Designing a minibinder against a CobW C-terminal domain

The starting design was an 89-residue minibinder that laid its third strand and first helix against a CobW C-terminal domain-containing protein from Heterosigma akashiwo. All structures and outcomes here were computed, and no affinity was measured.

Target sequence: MPTCTLPFCVCLLQPNSLTRLMDFVVSDMSTVIRSKGFCWLATRNDQMGVWSQAGGSYTQGPGGAWWAATPAAEWPEDPEEAACVREDFEGPYGDRRQELVFIGMGMDASQLRGRLTNALLTDKEMAAGPASWAALEDSFPEWLLEGAEEGEEDK

Starting design: RNEIKIEFSNDDDYTSLYLEFEFRGKNYEFQVDFESKNSSKKLVRRLLRSSLRFVYDDMPEEYKSDFPSLIKEVLEKFDEKLEGYFKSQ

Predicted starting complex, target first:
């Protein structure tokens, strides 16, 4: 029997307000069976957020620093590999972006995209800059990314 | 076997790419959305490739040897179609 699942993928070039993103996560997701990808949180501007959702279970955790937040000395030494890193750079925020895939039955892609974009920083918030973003409300559990923990992932 | 269909549709600030193909007797339909004015050809191609690899990762192992070849065909068709799209805007 053919599969009727329609993957919906979206790239967003602005960061989220974590508070508004949580409103999206707890809203109607009944048509979404699974979603996955990575996101950009304004209050966690240096770290890629790894998104994973299945049914009613949602997790978001650290996926490593964006290359734009990585010291150049830590970039690949091979010029071709370094060029590949730069291919993802776009504008003043480098490789920071969101790429999400949704899989479900009867999803309304336009509605999902609209609800996702409601979580993005407004033009005023964007213009205020990263220092101001750090002061935005962040109710999501903290990631264990403090510099005091080295070489060990805290589950 | 492998009629790969790619269509674009604009919706306000976003463009939707619709991809349709058949693989091992099943029909696959994808929708990929990106910003109409701020998305480069490179970004859209990368987004499509990432989406296809998401499907690949969840496939039964018996299908995995054949799917990378299909991804290549889809991306080649995409490259042809995308050139026309960006030239026409």
């Amino acid at each position: 029997m053919p599969t009727c699942t329609l993957p919906f993928c979206v790239c967003l070039l602005q960061p989220n307000s974590l508070t508004r993103l949580m409103d999206f996560v707890v809203s109607d997701m009944s048509t979404v069976i699974r979603s996955k990808g990575f996101c950009w949180l304004a209050t966690r501007n240096d770290q890629m957020g790894v998104w994973s959702q299945a049914g009613g279970s949602y997790t978001q955790g650290p996926g490593g620093a964006w290359w734009a937040a990585t010291p150049a000395a830590e970039w690949p030494e091979d010029p071709e590999e370094a060029a590949c890193v730069r291919e993802d750079f776009e504008g003043p925020y480098g490789d920071r972006r969101q790429e999400l895939v949704f899989i479900g039955m009867g999803m309304d892609a336009s509605q999902l995209r609209g609800r996702l974009t409601n979580a993005l920083l407004t033009d005023k918030e964007m213009a205020a800059g990263p220092a101001s973003w750090a002061a935005l409300e962040d109710s999501f559990p903290e990631w264990l990314l403090e510099g005091a923990e080295e070489g060990e992932e805290d589950k | 076997r492998n009629e790969i269909k790619i269509e674009f549709s604009n919706d306000d600030d976003y463009t939707s790419l619709y991809l349709e193909f058949e693989f091992r007797g099943k029909n696959y339909e994808f929708q990929v959305d990106f910003e109409s004015k701020n998305s480069s050809k490179k970004l859209v191609r990368r987004l499509l490739r990432s989406s296809l690899r998401f499907v690949y990762d969840d496939m039964p192992e018996e299908y995995k040897s054949d799917f990378p070849s299909l991804i290549k065909e889809v991306l080649e068709k995409f490259d042809e179609k995308l050139e026309g799209y960006f030239k026409s805007q």

Binder Gln31 and Asp33 paired through backbone hydrogen bonds with the target segment from Pro7 to Cys11, and Asp33 formed a salt bridge with target Arg113. The helix ran from the target's acidic Glu87, Asp88 and Glu99, past Cys9 and Val101, to Arg34. Mutations below are always in the binder, and each trial was compared with the best design so far, called the reference.

Trial 1. Carrying Tyr14Phe and Gln31Arg, the binder was predicted to be stronger than the starting design. Phe14 kept the tyrosine's contacts with target Leu12, Arg113 and Thr117. Arg31 preserved the backbone pairing and reached target Ala109 and Ser110, hydrogen bonding to the latter. That reach may have outweighed the nearby positive charge of Arg113. Both mutations entered the reference.

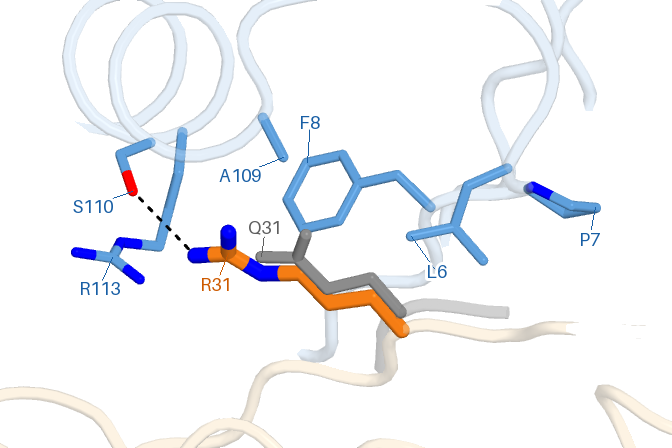
Gln31Arg near target Phe8, Ala109, Ser110 and Arg113, with the old side chain gray, the new one orange and target residues blue. Throughout, dashed lines are the polar contacts of just the one model drawn; the text follows the consensus of the predictions, so the two can differ.

Trial 2. The sequence containing Phe14Leu and Leu47Ala was expected to bind far more loosely. No reliable placement emerged. Phe14 had rested on target Leu12, Arg113 and Thr117, and Leu47 on Cys11 and Glu99, so shrinking both probably removed too much packing.

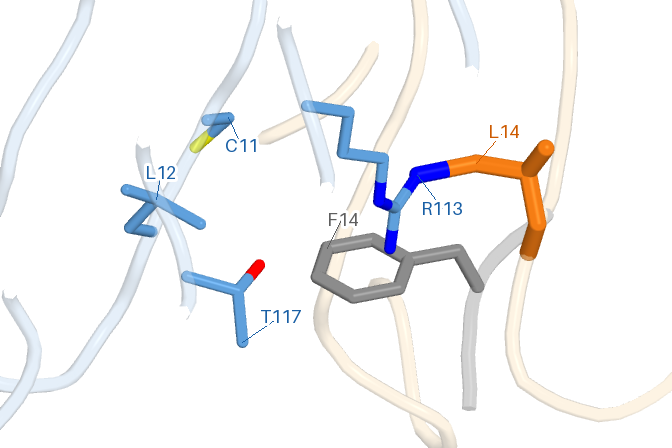
Phe14Leu beside target Leu12, Arg113 and Thr117.

Trial 3. With Glu35Gln and Arg46Glu, predicted affinity diminished. Gln35 retained hydrogen bonds to target Leu13 and Gln14, but Glu46 lost the arginine's salt bridge to target Asp88 and made no lasting contact. Placing a negative charge beside an acidic patch was the likelier cause.

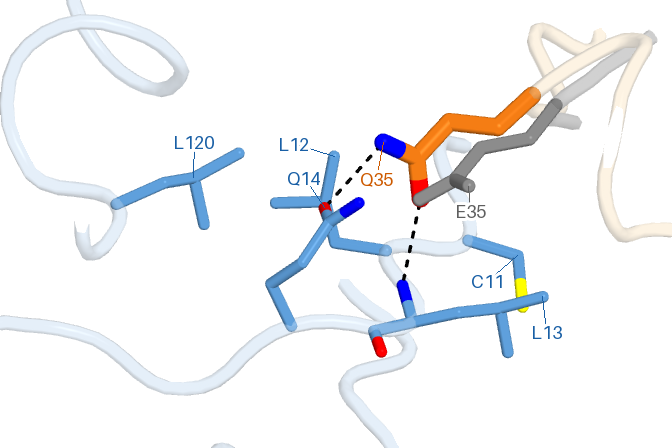
Glu35Gln beside target Leu12, Leu13 and Gln14.

Trial 4. Carrying Val32Ile, Glu35Ser and Ser40Asn, the binder was modelled as weaker than the reference. Ile32 still touched target Cys9, and Asn40 exchanged a hydrogen bond to target Glu90 for one to the Glu87 backbone. The short Ser35 gave up hydrogen bonds to target Leu13 and Gln14, which may have contributed.

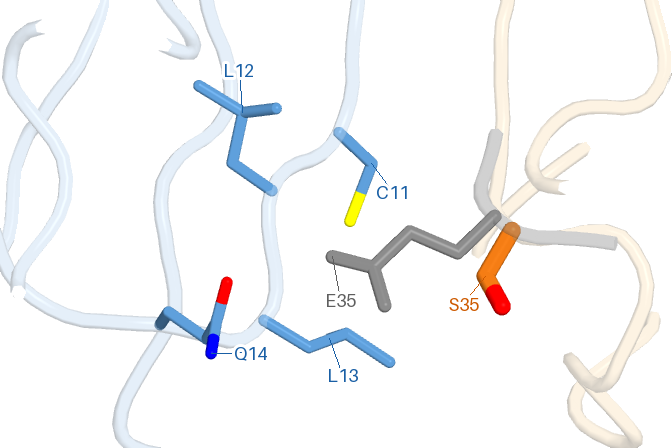
Glu35Ser beside target Cys11, Leu13 and Gln14.

Trial 5. The sequence containing Phe14Tyr and Lys42Val bound more loosely in the prediction. Tyr14 touched the same residues as phenylalanine, whereas Val42 lost the lysine's contact with target Glu87. A short, uncharged side chain seemed poorly suited to that acidic neighbor, though the restored hydroxyl at 14 could also have mattered.

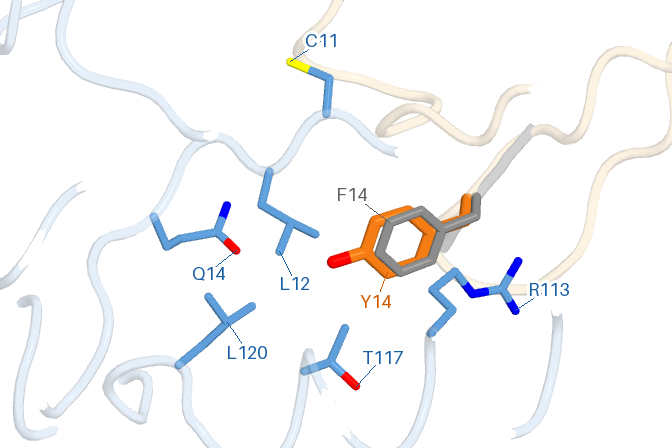
Phe14Tyr beside target Leu12, Arg113 and Thr117.

Trial 6. After Arg31Lys and Asp33Glu, computed affinity fell sharply. Backbone pairing and the salt bridge from position 33 survived, but Lys31 lost target Phe8 and Ser110, and Glu33 lost Val10. Binder Asp11 also lost its salt bridge to target Arg113. Preserving charge was apparently not enough when shape changed.

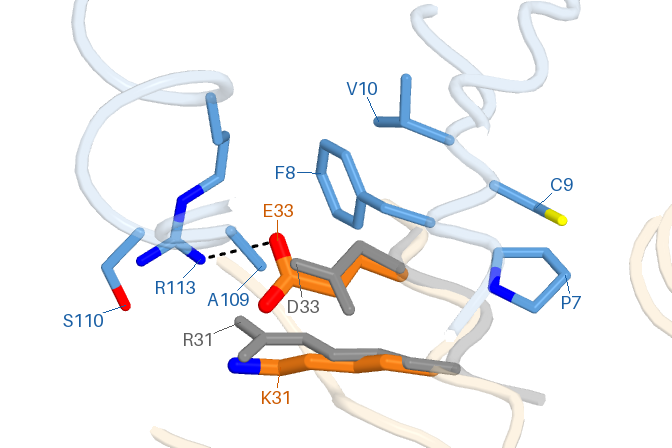
Arg31Lys and Asp33Glu among target Phe8, Val10, Ser110 and Arg113.

Trial 7. Carrying Ser39Lys and Phe54Leu, the binder was expected to be weaker. Lys39 gave up the serine's faint contact with target Leu13, while Leu54 still met target Val101 and Ile103. These contacts explained little, although binder Ser40 and Leu43 also lost hold of target Glu90.

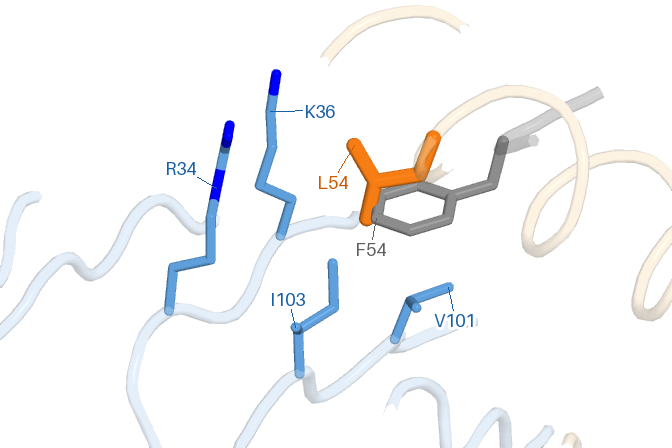
Phe54Leu beside target Val101 and Ile103.

Trial 8. The sequence containing Lys42Arg and Ser51Leu was predicted to bind more tightly. Arg42 formed salt bridges with target Glu87 and Asp88. Where serine had only grazed target Cys9, Leu51 nestled against Pro7, Phe8, Cys9 and Val101. Charge pairing and better filling of a nonpolar patch were both plausible gains, and this design became the reference.

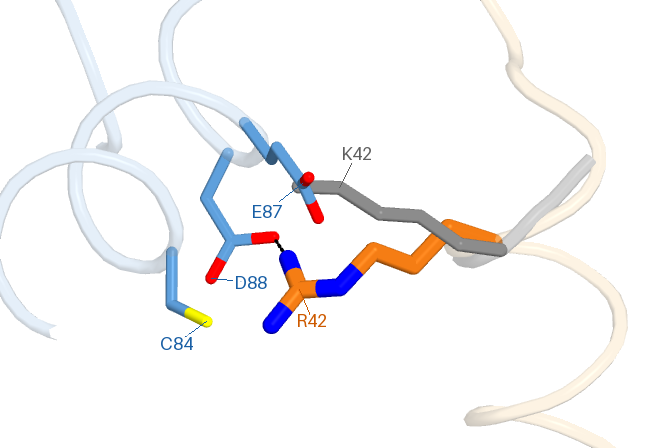
Lys42Arg near target Glu87 and Asp88, with the old binder laid onto the new pose.

Trial 9. With Asp33Asn, Glu35Arg and Leu43Ile, predicted affinity dropped steeply. The complex could not be modelled with confidence. Asn33 lacked the charge that had paired with target Arg113, a plausible cause, but the earlier contacts of Glu35 with target Leu13 and Leu43 with target Cys11 were also at stake.

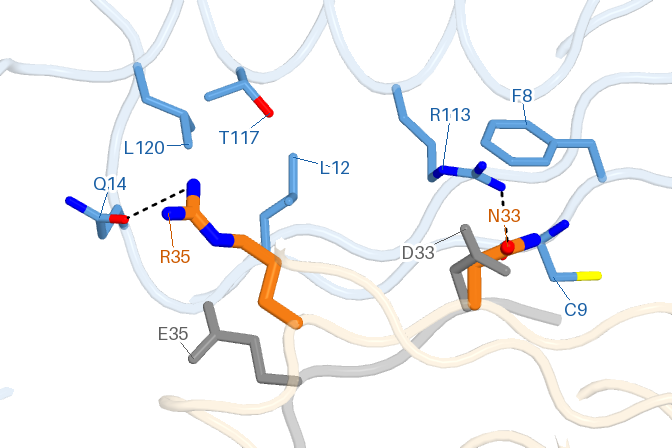
Asp33Asn and Glu35Arg near target Phe8, Leu12, Gln14 and Arg113.

Trial 10. Carrying Leu51Ile, Phe54Met and Gly84Lys, the binder was computed to be weaker. Ile51 kept only target Cys9. Met54 kept only target Val101, whereas the phenyl ring had spread across Arg34 to Lys36 and Val101 to Ile103. Position 84 stayed out of contact, so the thinner packing, along with the loss of binder Arg42's salt bridges, probably accounted for the decline.

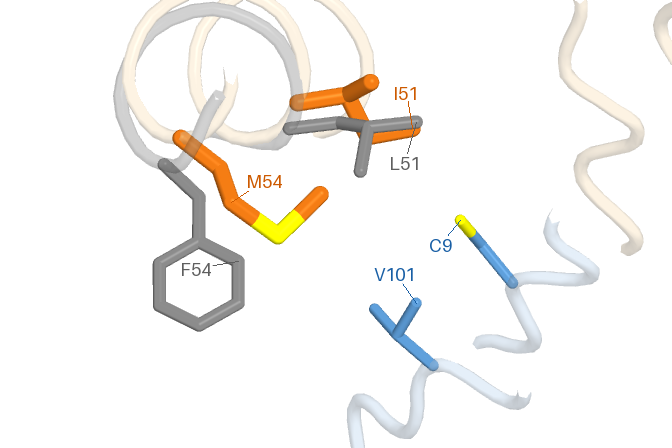
Phe54Met and Leu51Ile against target Cys9 and Val101, with the old binder laid onto the new pose.

Trial 11. The sequence containing Asp33Gly, Asn38Tyr and Leu43Phe was expected to bind much more loosely. It had no dependable modelled position. Glycine removed the side chain that paired with target Arg113 and may have loosened the strand, while bulky rings replaced residues that had touched target Glu90 and Cys11.

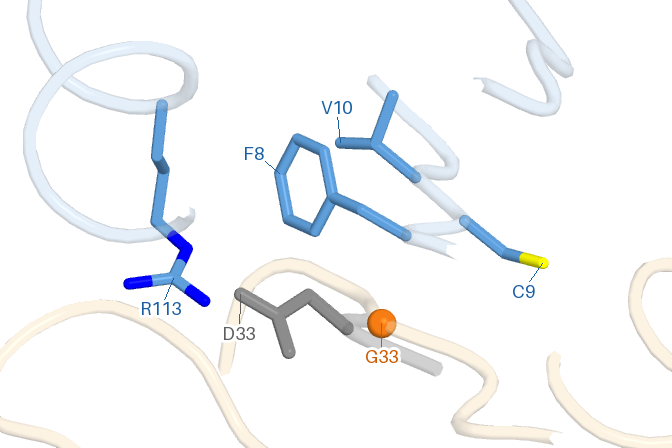
Asp33Gly beside target Phe8, Val10 and Arg113.

Trial 12. After Arg31Lys and Arg42Leu, predicted affinity was greatly diminished. The binder's placement was again uncertain. Leucine could not replace Arg42's salt bridges to target Glu87 and Asp88, and lysine may have failed to reach target Ser110, as in trial 6.

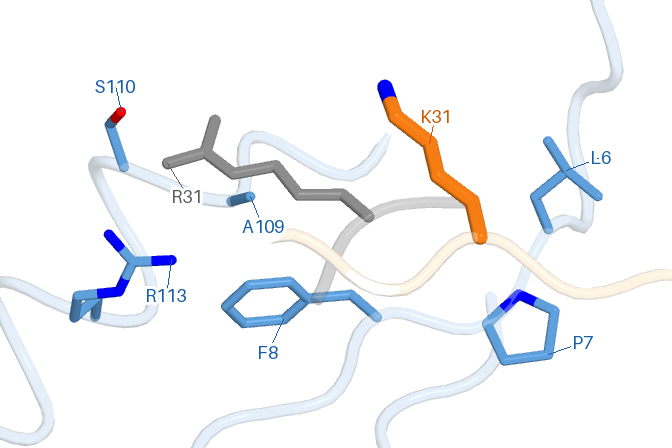
Arg31Lys near target Phe8, Ala109 and Ser110.

Trial 13. Carrying Glu35Asp, Asn38Ile and Leu43Arg, the binder was predicted to be stronger. Arg43 left the leucine's contact with target Cys11 and formed salt bridges with Asp88 and Glu90, despite nearby Arg97. Ile38 moved from target Glu90 to Cys11 and Leu13, and Asp35 made a backbone hydrogen bond with Cys11. Positions 38 and 43 had in effect traded partners, probably to a better chemical match. All three mutations joined the reference.

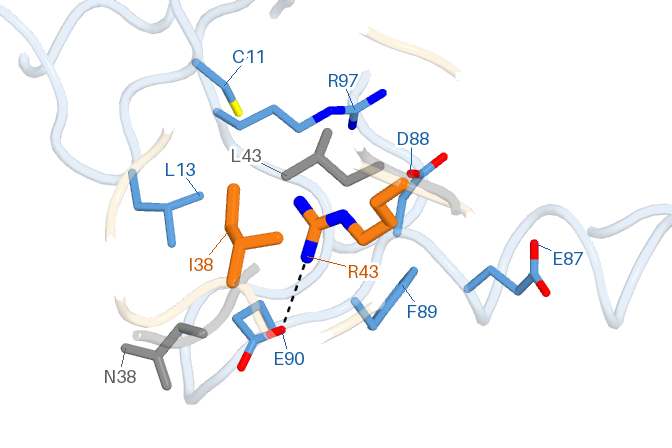
Leu43Arg and Asn38Ile near target Cys11, Leu13, Asp88 and Glu90.

Trial 14. The sequence containing Asp57Glu and Glu62Lys bound with about unchanged tightness in the model. The longer Glu57 gained a salt bridge to target Lys36, while position 62 remained out of contact. An ion pair at the rim, competing with water, may be worth little. Neither mutation was kept.

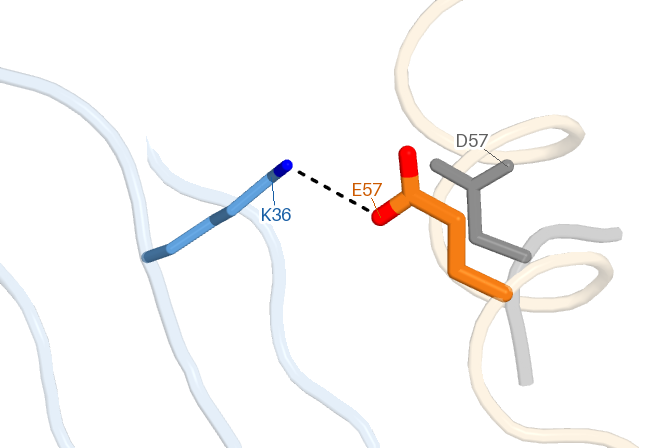
Asp57Glu beside target Lys36.

Trial 15. With Asp11Asn and Arg43Ser, computed affinity declined. Asn11 lost the salt bridge to target Arg113, and Ser43 lost those to target Asp88 and Glu90. Either missing charge could have been responsible.

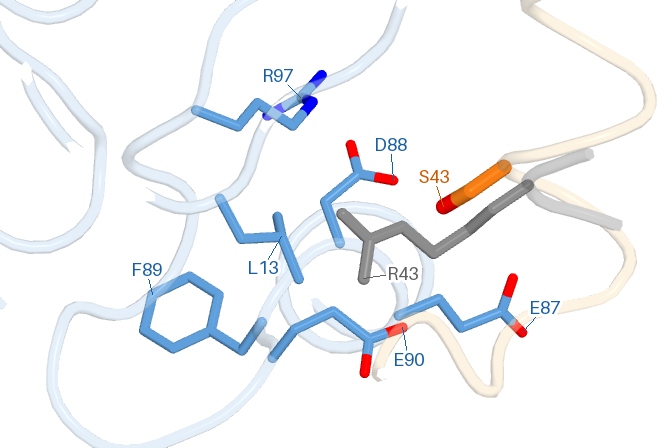
Arg43Ser near target Glu87, Asp88 and Glu90.

Trial 16. Carrying Asp35Arg, Leu51Val and Asp58Glu, the binder was expected to be far weaker. Arg35 left target Leu13 for Leu12, Gln14 and Leu120, and binder Ile38 lost its packing. Val51 touched only target Cys9, while Glu58 kept the salt bridge to target Arg34 but lost Ile103. The new contacts apparently did not repay the lost nonpolar ones.

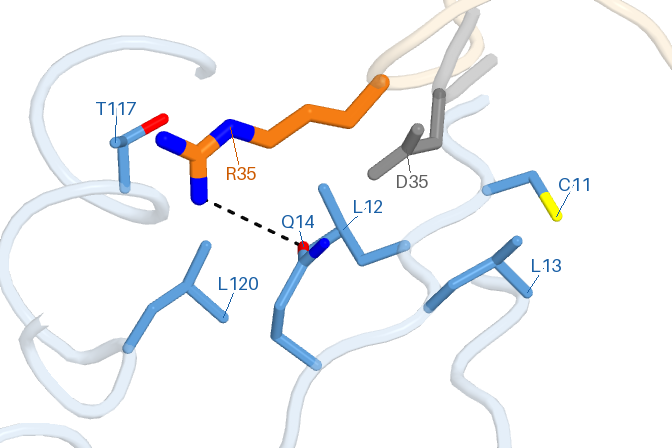
Asp35Arg among target Leu12, Leu13, Gln14 and Leu120.

Trial 17. The sequence containing Phe34Leu and Arg43Thr was predicted to bind far more loosely. Position 34 only brushed target Cys11 before and after, but Thr43 lost all hold on the acidic patch. Binder Leu51 and Phe54 also shed contacts, hinting that the helix had shifted.

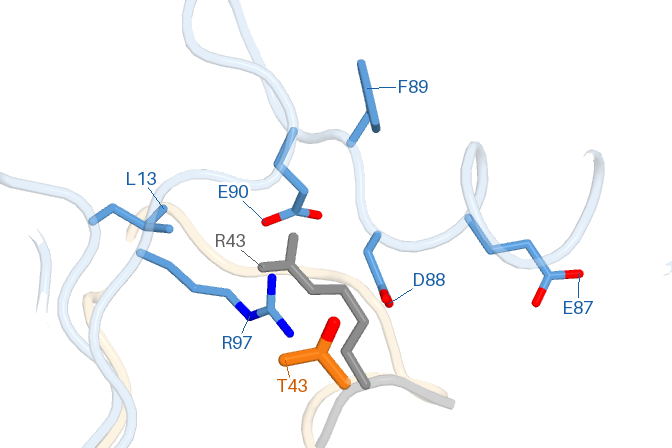
Arg43Thr near target Glu87, Asp88 and Glu90.

Trial 18. After Lys37Glu and Leu47Ile, predicted affinity fell a long way. Glu37 lost the lysine's contact with target Leu13, and Ile47 kept target Cys11 and Glu99 but lost Cys9. Binder Ile38's packing and Arg43's salt bridge to target Asp88 also disappeared, suggesting a disturbance beyond the mutated sites.

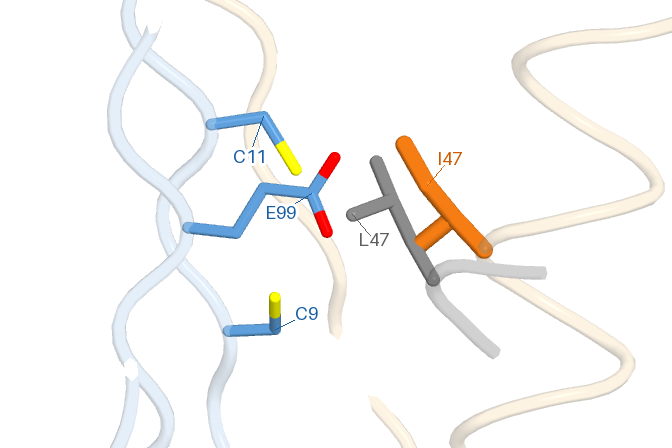
Leu47Ile beside target Cys9, Cys11 and Glu99.

The best design came from trial 13 and combined Tyr14Phe, Gln31Arg, Glu35Asp, Asn38Ile, Lys42Arg, Leu43Arg and Ser51Leu. Its interface was modelled confidently, and it was predicted to bind far better than the starting design.

Final design: RNEIKIEFSNDDDFTSLYLEFEFRGKNYEFRVDFDSKISSKRRVRRLLRSLLRFVYDDMPEEYKSDFPSLIKEVLEKFDEKLEGYFKSQ

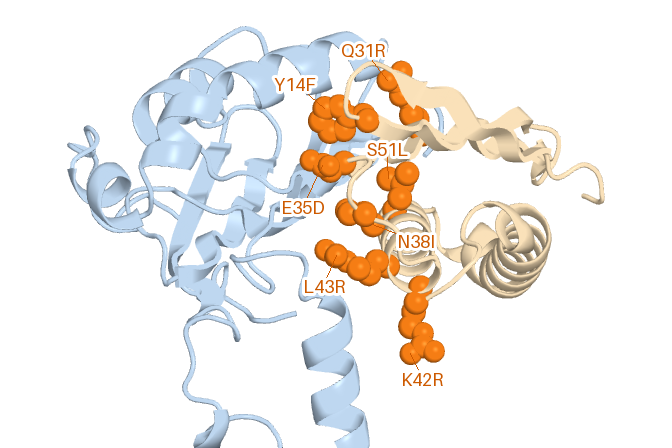
The whole final complex, with the target pale blue, the binder pale orange and side chains that differ from the start as orange spheres.

Since mutations always came in groups, each position's role remains an inference. The predictions favor a binder strand paired with the target's Pro7 to Cys11 backbone, with arginine at 31 reaching target Ser110 and aspartates at 11 and 33 facing target Arg113. They favor nonpolar side chains along the adjoining surface: Phe14 on target Leu12, Ile38 on Cys11 and Leu13, Leu47 and Leu51 around Cys9, and Phe54 over Val101 and Ile103. Arginines at binder positions 42, 43 and 46 suit the target's Glu87, Asp88, Glu90 and Glu99, while binder Asp58 pairs with target Arg34.

The predictions argue against removing or reversing those helix charges, replacing Asp33, or putting lysine at 31 or arginine at 35. They also disfavor smaller or beta-branched replacements for Leu47 and Leu51, and giving up the aromatic rings at 14 and 54.